The target is pseudoazurin, a small copper-binding electron carrier, from an unclassified Mesorhizobium: MRSIRLMLSVAAATMIAAGAAHTAEIEVNTMNMGKQGMFQLEPSFVKVAPGDTVHFVAKDKGHDVETIPGMLPEGAQPFKGEMNKDISVTFTKPGVYGVKCNPHYGMGMVALVVVGDPSSNLEAAKSVKQPGKAKKVFDELFKQVVQ

The starting design was a 68-residue minibinder: QERDNFAELAIFRKRYLEAIADSFAELDPDDPDDREARRNMEKALAAFLAKHEEMVREEEERERRRRQ

A model of the two together, with the target as the first chain:
């Protein structure tokens, strides 16, 4: 009639579901012509969890990606990609990360990556002096940060 | 919807020159960070203009081969 094996099946299904939740890859494209104008990192506002990977894709040539000094959590590793090359970055330290294209930094070719809770370095990151158009771009990006 | 390749090159050059001029106008010449940004933008402009001239020459050669 009824089988006692039913209880073991529920436990196994629960364990399998935990393993299937991995989806943490976001693309950010280096663009000559973007929705906001010339020289864009798209998207320029990125929110991820600790342990997630962002793929910076060299969609158009003439660009690189690099951390902005002073715009990363204490103890986080800075990164510097090569010109015209993709770079994938796994973010582990919670906080905010400022990213630039070196040749176009003063033109506002920047991004903000928020990793989990931004609070550890948000005010320090907002205090970093920005060249040219990057100031206006970061002012708008920081408005999108939810504390 | 096919675009003339010369027209595309000309439009992009115009947009690049407009964007960089707008960005130069926002730089403070007394700020060391803005002076560094200007130097980087000048290097990028020079590289762009050299690449643009190369792309125009390549398109002209492609057109010459089509007439043969």
């Amino acid at each position: 009639m009824r089988s006692i094996r039913l209880m073991l099946s529920v436990a196994a299904a629960t364990m399998i579901a935990a393993g299937a939740a991995h989806t943490a890859e976001i693309e950010v494209n280096t663009m000559n012509m973007g929705k906001q104008g010339m020289f864009q990192l798209e998207p320029s506002f990125v929110k991820v969890a600790p342990g997630d990977t962002v793929h910076f894709v060299a969609k158009d040539k003439g660009h690189d990606v690099e951390t902005i000094p002073g715009m990363l959590p204490e103890g986080a590793q800075p990164f510097k990609g090569e010109m015209n090359k993709d770079i994938s970055v796994t973010f582990t330290k919670p906080g905010v990360y400022g990213v630039k294209c070196n040749p176009h930094y003063g033109m506002g070719m920047v991004a903000l990556v928020v990793v989990g809770d931004p609070s550890s370095n948000l005010e320090a990151a907002k205090s970093v002096k920005q060249p040219g158009k990057a100031k206006k771009v970061f002012d708008e990006l920081f408005k999108q940060v939810v504390q | 919807q096919e675009r003339d390749n010369f027209a595309e090159l000309a439009i992009f050059r115009k947009r690049y020159l407009e964007a960089i001029a707008d960005s130069f106008a926002e730089l403070d010449p007394d700020d060391p960070d803005d002076r560094e940004a200007r130097r980087n933008m000048e290097k990028a402009l020079a590289a762009f203009l050299a690449k643009h001239e190369e792309m125009v020459r390549e398109e002209e050669e492609r057109e010459r081969r089509r007439r043969q």

The site was a methionine-rich patch, formed mainly by loops, with lysines along one edge. Binder helix 1 lay across target M38, F39 and M107, while helix 2 met G106, M107 and P131. At the edge, binder E26 and D31 formed salt bridges with target K136 and K129, respectively, and binder D34 hydrogen-bonded to the backbone of target G132.

All structures and binding outcomes here were computed, and none was measured.

## Variant 1: I20->F

With I20->F in helix 1, predicted binding was greatly improved. The isoleucine had packed against target M107, whereas the phenylalanine only grazed it, so the new ring's own contacts did not explain the gain. Elsewhere, binder F12 reached target F39 and binder L27 reached P131, while binder A19 lost M38. The larger side chain may have changed how the helices sat on the patch. This variant became the parent.

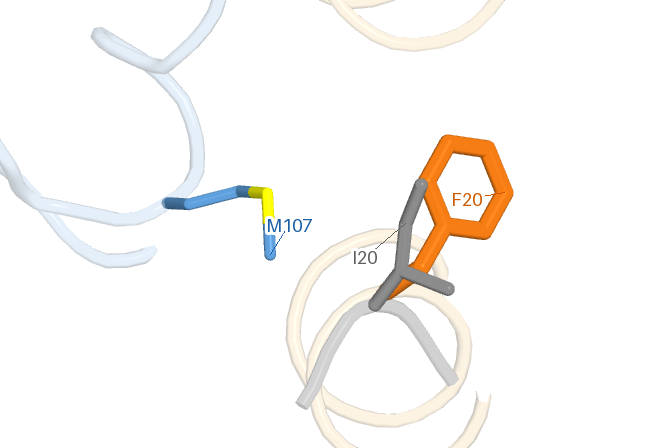
Binder edit I20->F beside target M107, with the old side chain gray, the new one orange and the target's residues blue. In every panel, a dashed line is a polar contact in that particular model; the text counts only contacts that most of the models share.

## Variant 2: R3->P and D33->L

The pair R3->P and D33->L was predicted to be beneficial. Binder position 3, in the N-terminal loop, had no lasting target contact either way. In helix 2, D33 had only brushed target P131, but L33 packed against K129, Q130 and P131. Binder A19 regained target M38 and binder D34 traded packing on P131 for its hydrogen bond to G132, while binder F12 and L27 lost target M33 and P131, respectively.

Leucine suits a proline ring and the aliphatic stems of lysine and glutamine, though neither edit was tested alone. Both were carried forward.

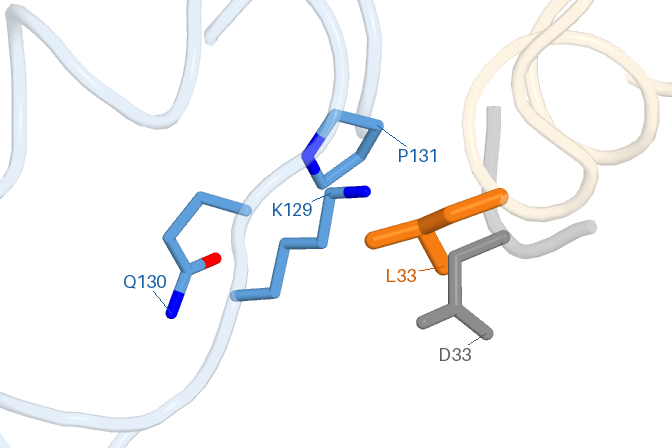
Binder edit D33->L with target K129, Q130 and P131.

## Variant 3: N40->Y

N40->Y in helix 2 left predicted binding essentially unchanged. The asparagine had just reached target N102 and P103, and the tyrosine packed against both. Aromatic rings often sit well on proline, but here the added contact brought no clear advantage, and the parent was kept.

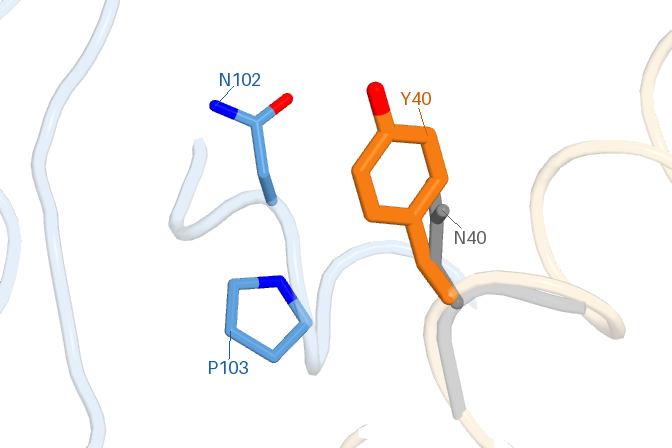
Binder edit N40->Y next to target N102 and P103.

## Variant 4: R15->M

The helix 1 edit R15->M was predicted to be neutral. Arginine had skimmed target M33 and M38, while methionine settled against M33. A flexible nonpolar side chain is a reasonable partner for a methionine, but arginine's long stem may have served about as well. The edit was not retained.

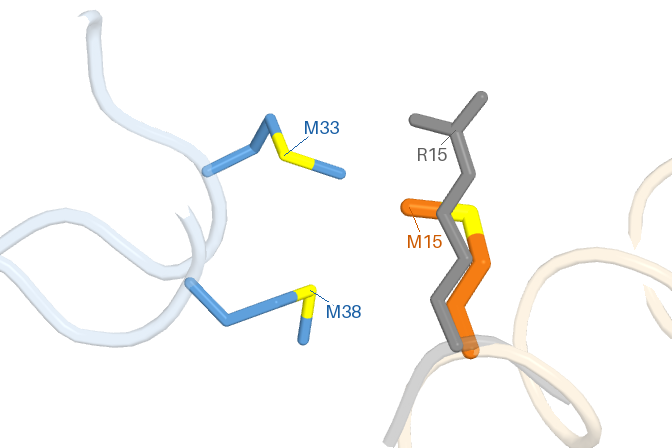
Binder edit R15->M near target M33 and M38.

## Variant 5: D31->P and M41->A

The variant carrying D31->P and M41->A was expected to be a much weaker binder. In the loop between the helices, proline removed the salt bridge to target K129 and made no stable contact in its place. In helix 2, M41 had covered target G106 and M107, whereas alanine reached only M107.

Binder F20 and F24 gained packing on target M107, and binder L27 on G106, but binder F12 lost M38, and binder D22 and S23 both lost K133. The missing charge, a stiffer loop or the smaller hydrophobic side chain could each have contributed, and the pair did not separate them. Both edits were dropped.

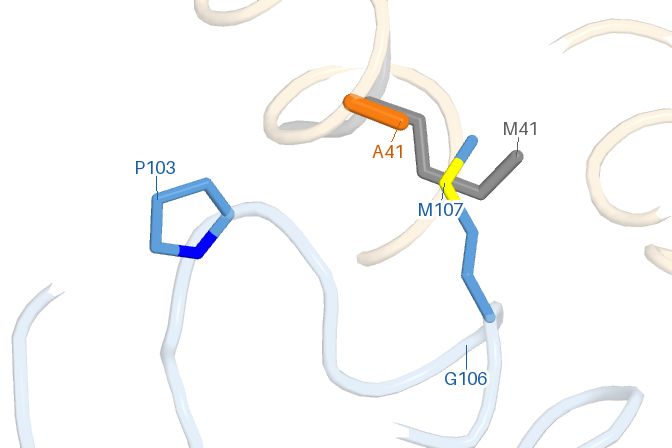
Binder edit M41->A with target P103, G106 and M107.

## Variant 6: L27->F

L27->F, in the connecting loop, reduced predicted binding. Leucine had lightly touched target G132, and phenylalanine found no consistent partner on the target. Binder S23 also lost its packing on target K133, although binder R15 gained M33. The rigid ring may have fitted this turn less well and shifted the end of helix 1. The parent kept L27.

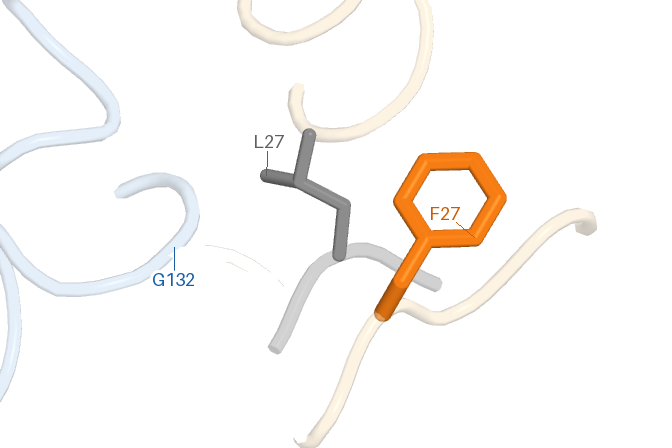
Binder edit L27->F beside target G132.

## Variant 7: D4->M

D4->M was computed to be neutral. Neither residue at this N-terminal loop position engaged the target, so the added hydrophobic surface had no partner there. The salt bridge from binder D22 to target K133 disappeared without an evident cost. The edit was not carried forward.

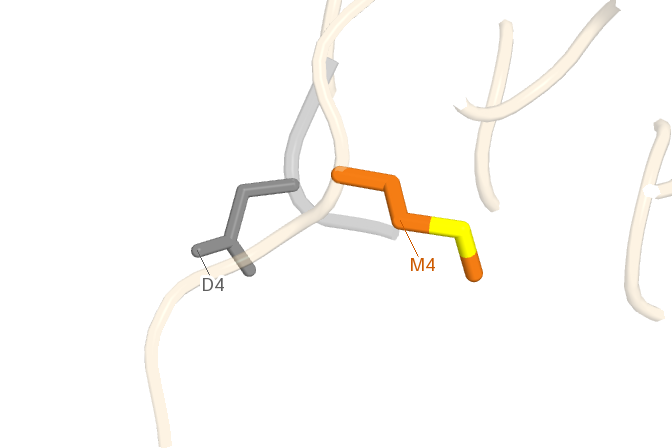
Binder edit D4->M, with no target residue close enough to be drawn.

## Variant 8: A37->Y

A37->Y in helix 2 was strongly disfavored by the calculation. Alanine had rested on target P131. Tyrosine packed on Y105, G106 and P131 and hydrogen-bonded to the target backbone at N102, Y105 and G106. Meanwhile, binder M41 lost target G106, and binder R15 gained M33.

The new contacts alone would have suggested a gain. A plausible reading is that the space suited a small residue, and that fitting a ring into it disturbed the seating of helix 2. Alanine stayed.

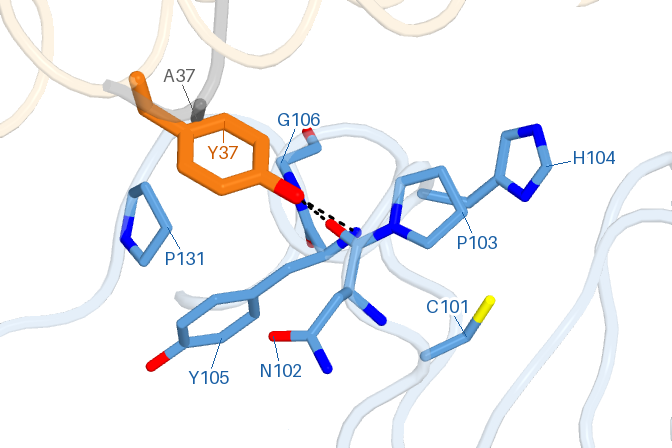
Binder edit A37->Y among target residues C101 through G106 and P131.

## Variant 9: Y16->I and L33->A

Together, Y16->I and L33->A left predicted binding about the same. In helix 1, isoleucine preserved the tyrosine's packing on target M38 and F39 but could not make its hydrogen bond to H104. In helix 2, alanine gave up the leucine's packing along target K129, Q130 and P131, keeping only a faint touch on the proline.

Binder F20 gained target F39 and M107, and binder D34 gained P131, while binder F12 lost M38. Either both edits mattered little or a gain from one offset a loss from the other. Neither was kept.

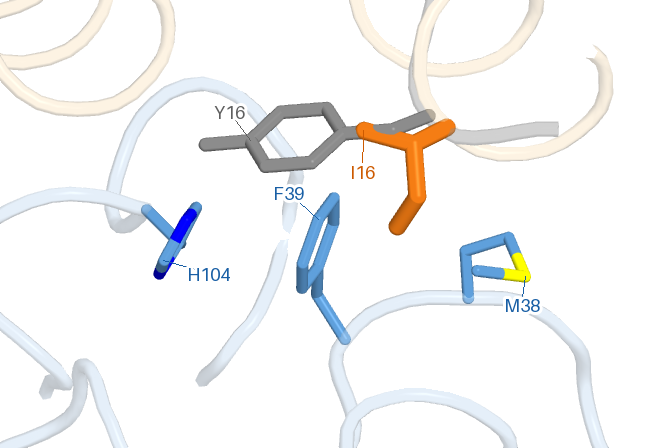
Binder edit Y16->I with target M38, F39 and H104.

## Variant 10: D22->E

D22->E in helix 1 was predicted to be neutral. Both acids formed a salt bridge with target K133, whose flexible side chain presumably accommodated the extra methylene. Binder Y16 moved its hydrogen bond from target H104 to N32 and packed there, binder F12 lost N32 and M38, and binder R15 gained M33. These shifts had no clear net effect, and the parent stood.

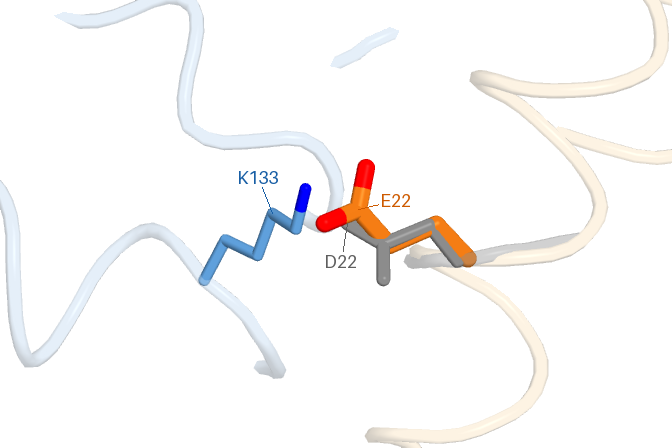
Binder edit D22->E next to target K133.

## Variant 11: S23->Y

The helix 1 edit S23->Y was computed to be highly unfavorable. Serine had fitted against target M107 and K133. Tyrosine kept both, added packing on M38 and F39, and hydrogen-bonded to the M38 backbone. Binder F20 also gained target M38 and F39, and binder E26 gained G132.

Earlier in the helix, however, binder F12 lost target N32 and M38, and binder Y16 lost its bond to H104. This suggested that a bulky residue at such a close approach levered the helix out of position. The edit was discarded.

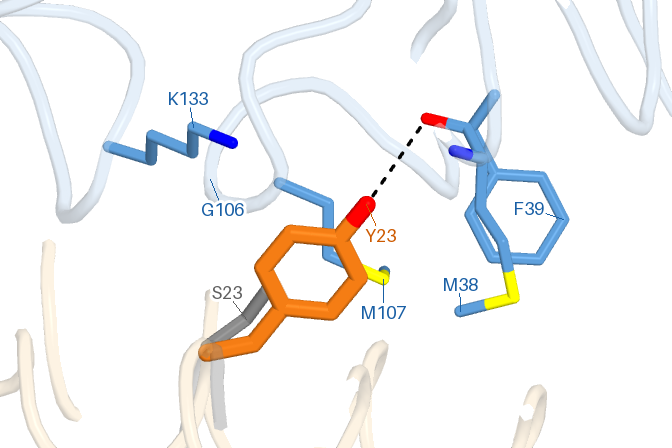
Binder edit S23->Y with target M38, F39, G106, M107 and K133.

## Variant 12: Q1->L

Predicted binding was unchanged by Q1->L. The binder's first residue had made a backbone hydrogen bond to target D60, and leucine held no stable contact. Chain ends are often mobile, which may be why that bond counted for little. The parent retained Q1.

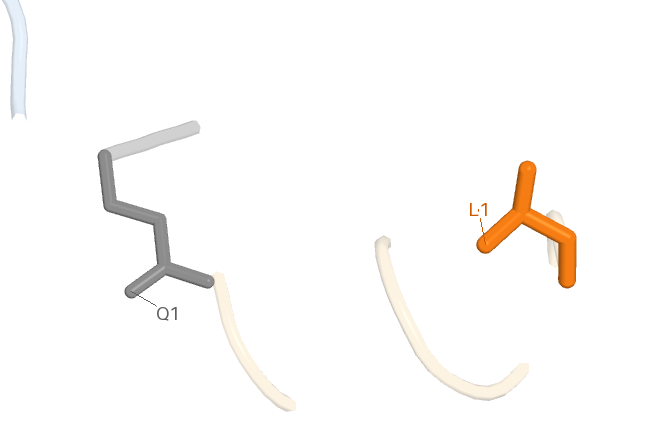
Binder edit Q1->L, with the old binder laid onto the new pose and no target residue near enough to be drawn.

## Variant 13: Y16->G

With Y16->G in helix 1, the variant was expected to be a stronger binder. Glycine lost the hydrogen bond to target H104 and only grazed M38 and F39, where tyrosine had packed. In exchange, binder A19 and F20 both packed on target F39, and binder F12 reached M33. The binder D22 salt bridge to target K133 and the binder A37 contact with P131 were lost.

Glycine usually costs helix stability, but removing the ring may have let its neighbors close in on the patch. That would fit variant 9, where F20 also reached F39 with the smaller isoleucine at position 16, although the second edit clouded that comparison. This variant became the parent.

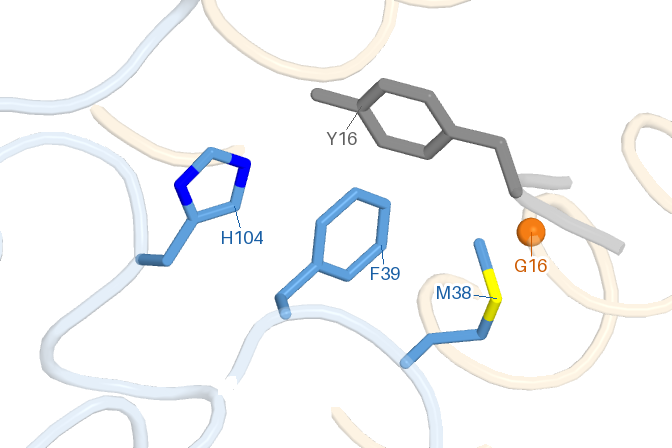
Binder edit Y16->G near target M38, F39 and H104.

## Variant 14: F12->E

F12->E in helix 1 was neither favored nor disfavored by the calculation. Phenylalanine had packed on target N32, M33 and M38. Glutamate hydrogen-bonded to N32 and still lay against M33, while binder F48 picked up M38. This partly polar corner apparently accepted either chemistry. The parent kept F12.

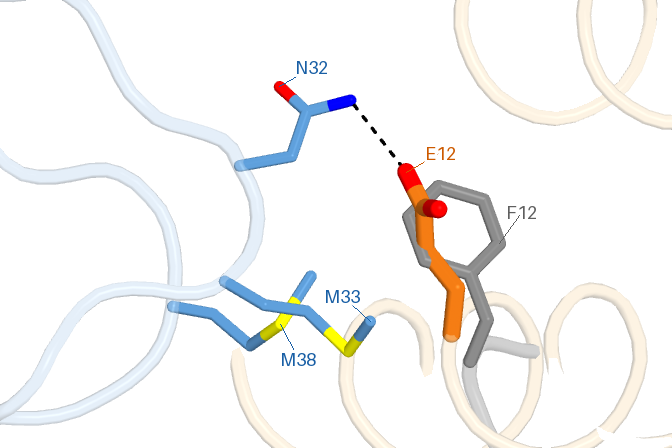
Binder edit F12->E with target N32, M33 and M38.

## Variant 15: E63->Q

E63->Q was computed to be neutral. This position lay near the far end of helix 2, where neither the acid nor the amide made lasting contact with the target. The edit was not adopted.

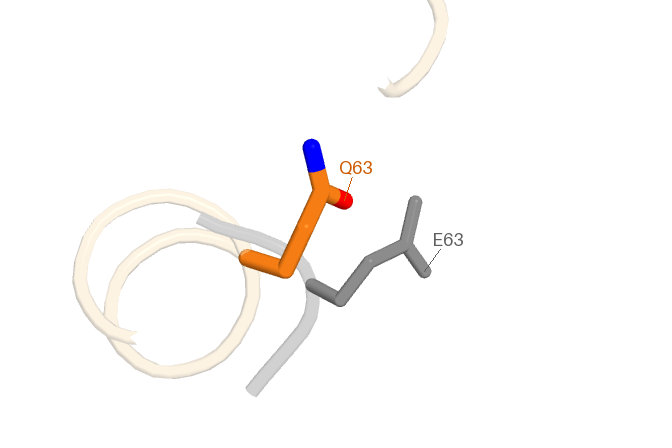
Binder edit E63->Q, with no target residue within drawing range.

## Variant 16: D34->I

D34->I, early in helix 2, was predicted to be strongly deleterious. Aspartate had hydrogen-bonded to the backbone of target G132. The isoleucine variant could not be placed reliably on the target, so its contacts could not be read. An isoleucine side chain cannot make that bond, and its loss may have removed an anchor for this end of the binder. The parent was kept.

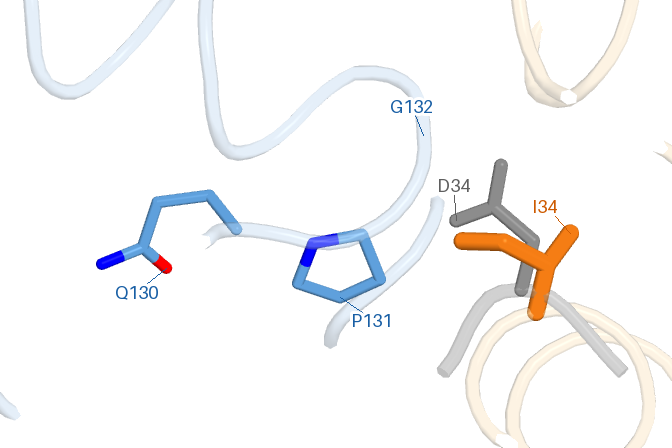
Binder edit D34->I, with the variant laid onto the earlier design's pose beside target Q130, P131 and G132.

## The best design and what the target favors

The best design overall was variant 13, which carried R3->P, Y16->G, I20->F and D33->L: QEPDNFAELAIFRKRGLEAFADSFAELDPDDPLDREARRNMEKALAAFLAKHEEMVREEEERERRRRQ

Its predicted binding was greatly improved over the start, and its interface was modelled with confidence.

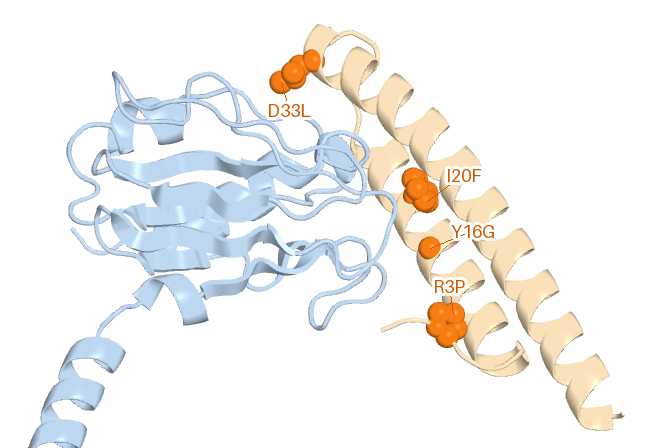
The whole final complex, with the target pale blue, the binder pale orange and the side chains that differ from the start as orange spheres.

The predictions favored a close-fitting nonpolar face over target M38, F39 and M107. On the binder, that meant phenylalanine at 20, the clearest single gain, with small neighbors in G16, A19 and S23. From helix 2, binder M41 covered target G106 and M107, A44 met P103 and H104, and F48 met F39.

Along the lysine-rich edge, the favored designs kept acids at binder 26 and 31 for target K136 and K129, and aspartate at 34 for the G132 backbone, with leucine at 33 against K129 through P131. Of these, only D34 was tested alone. The evidence for D31 and L33, as for M41, came from paired edits, and E26 was never varied.

The predictions argued against tyrosine at binder 23 or 37, phenylalanine at 27, isoleucine at 34, and losing D31 and M41 together. They were indifferent to the edits tried at 1, 4, 12, 15, 22, 40 and 63. Extra contacts were a poor guide on this surface, where the calculation favored keeping side chains small at positions 16, 23 and 37.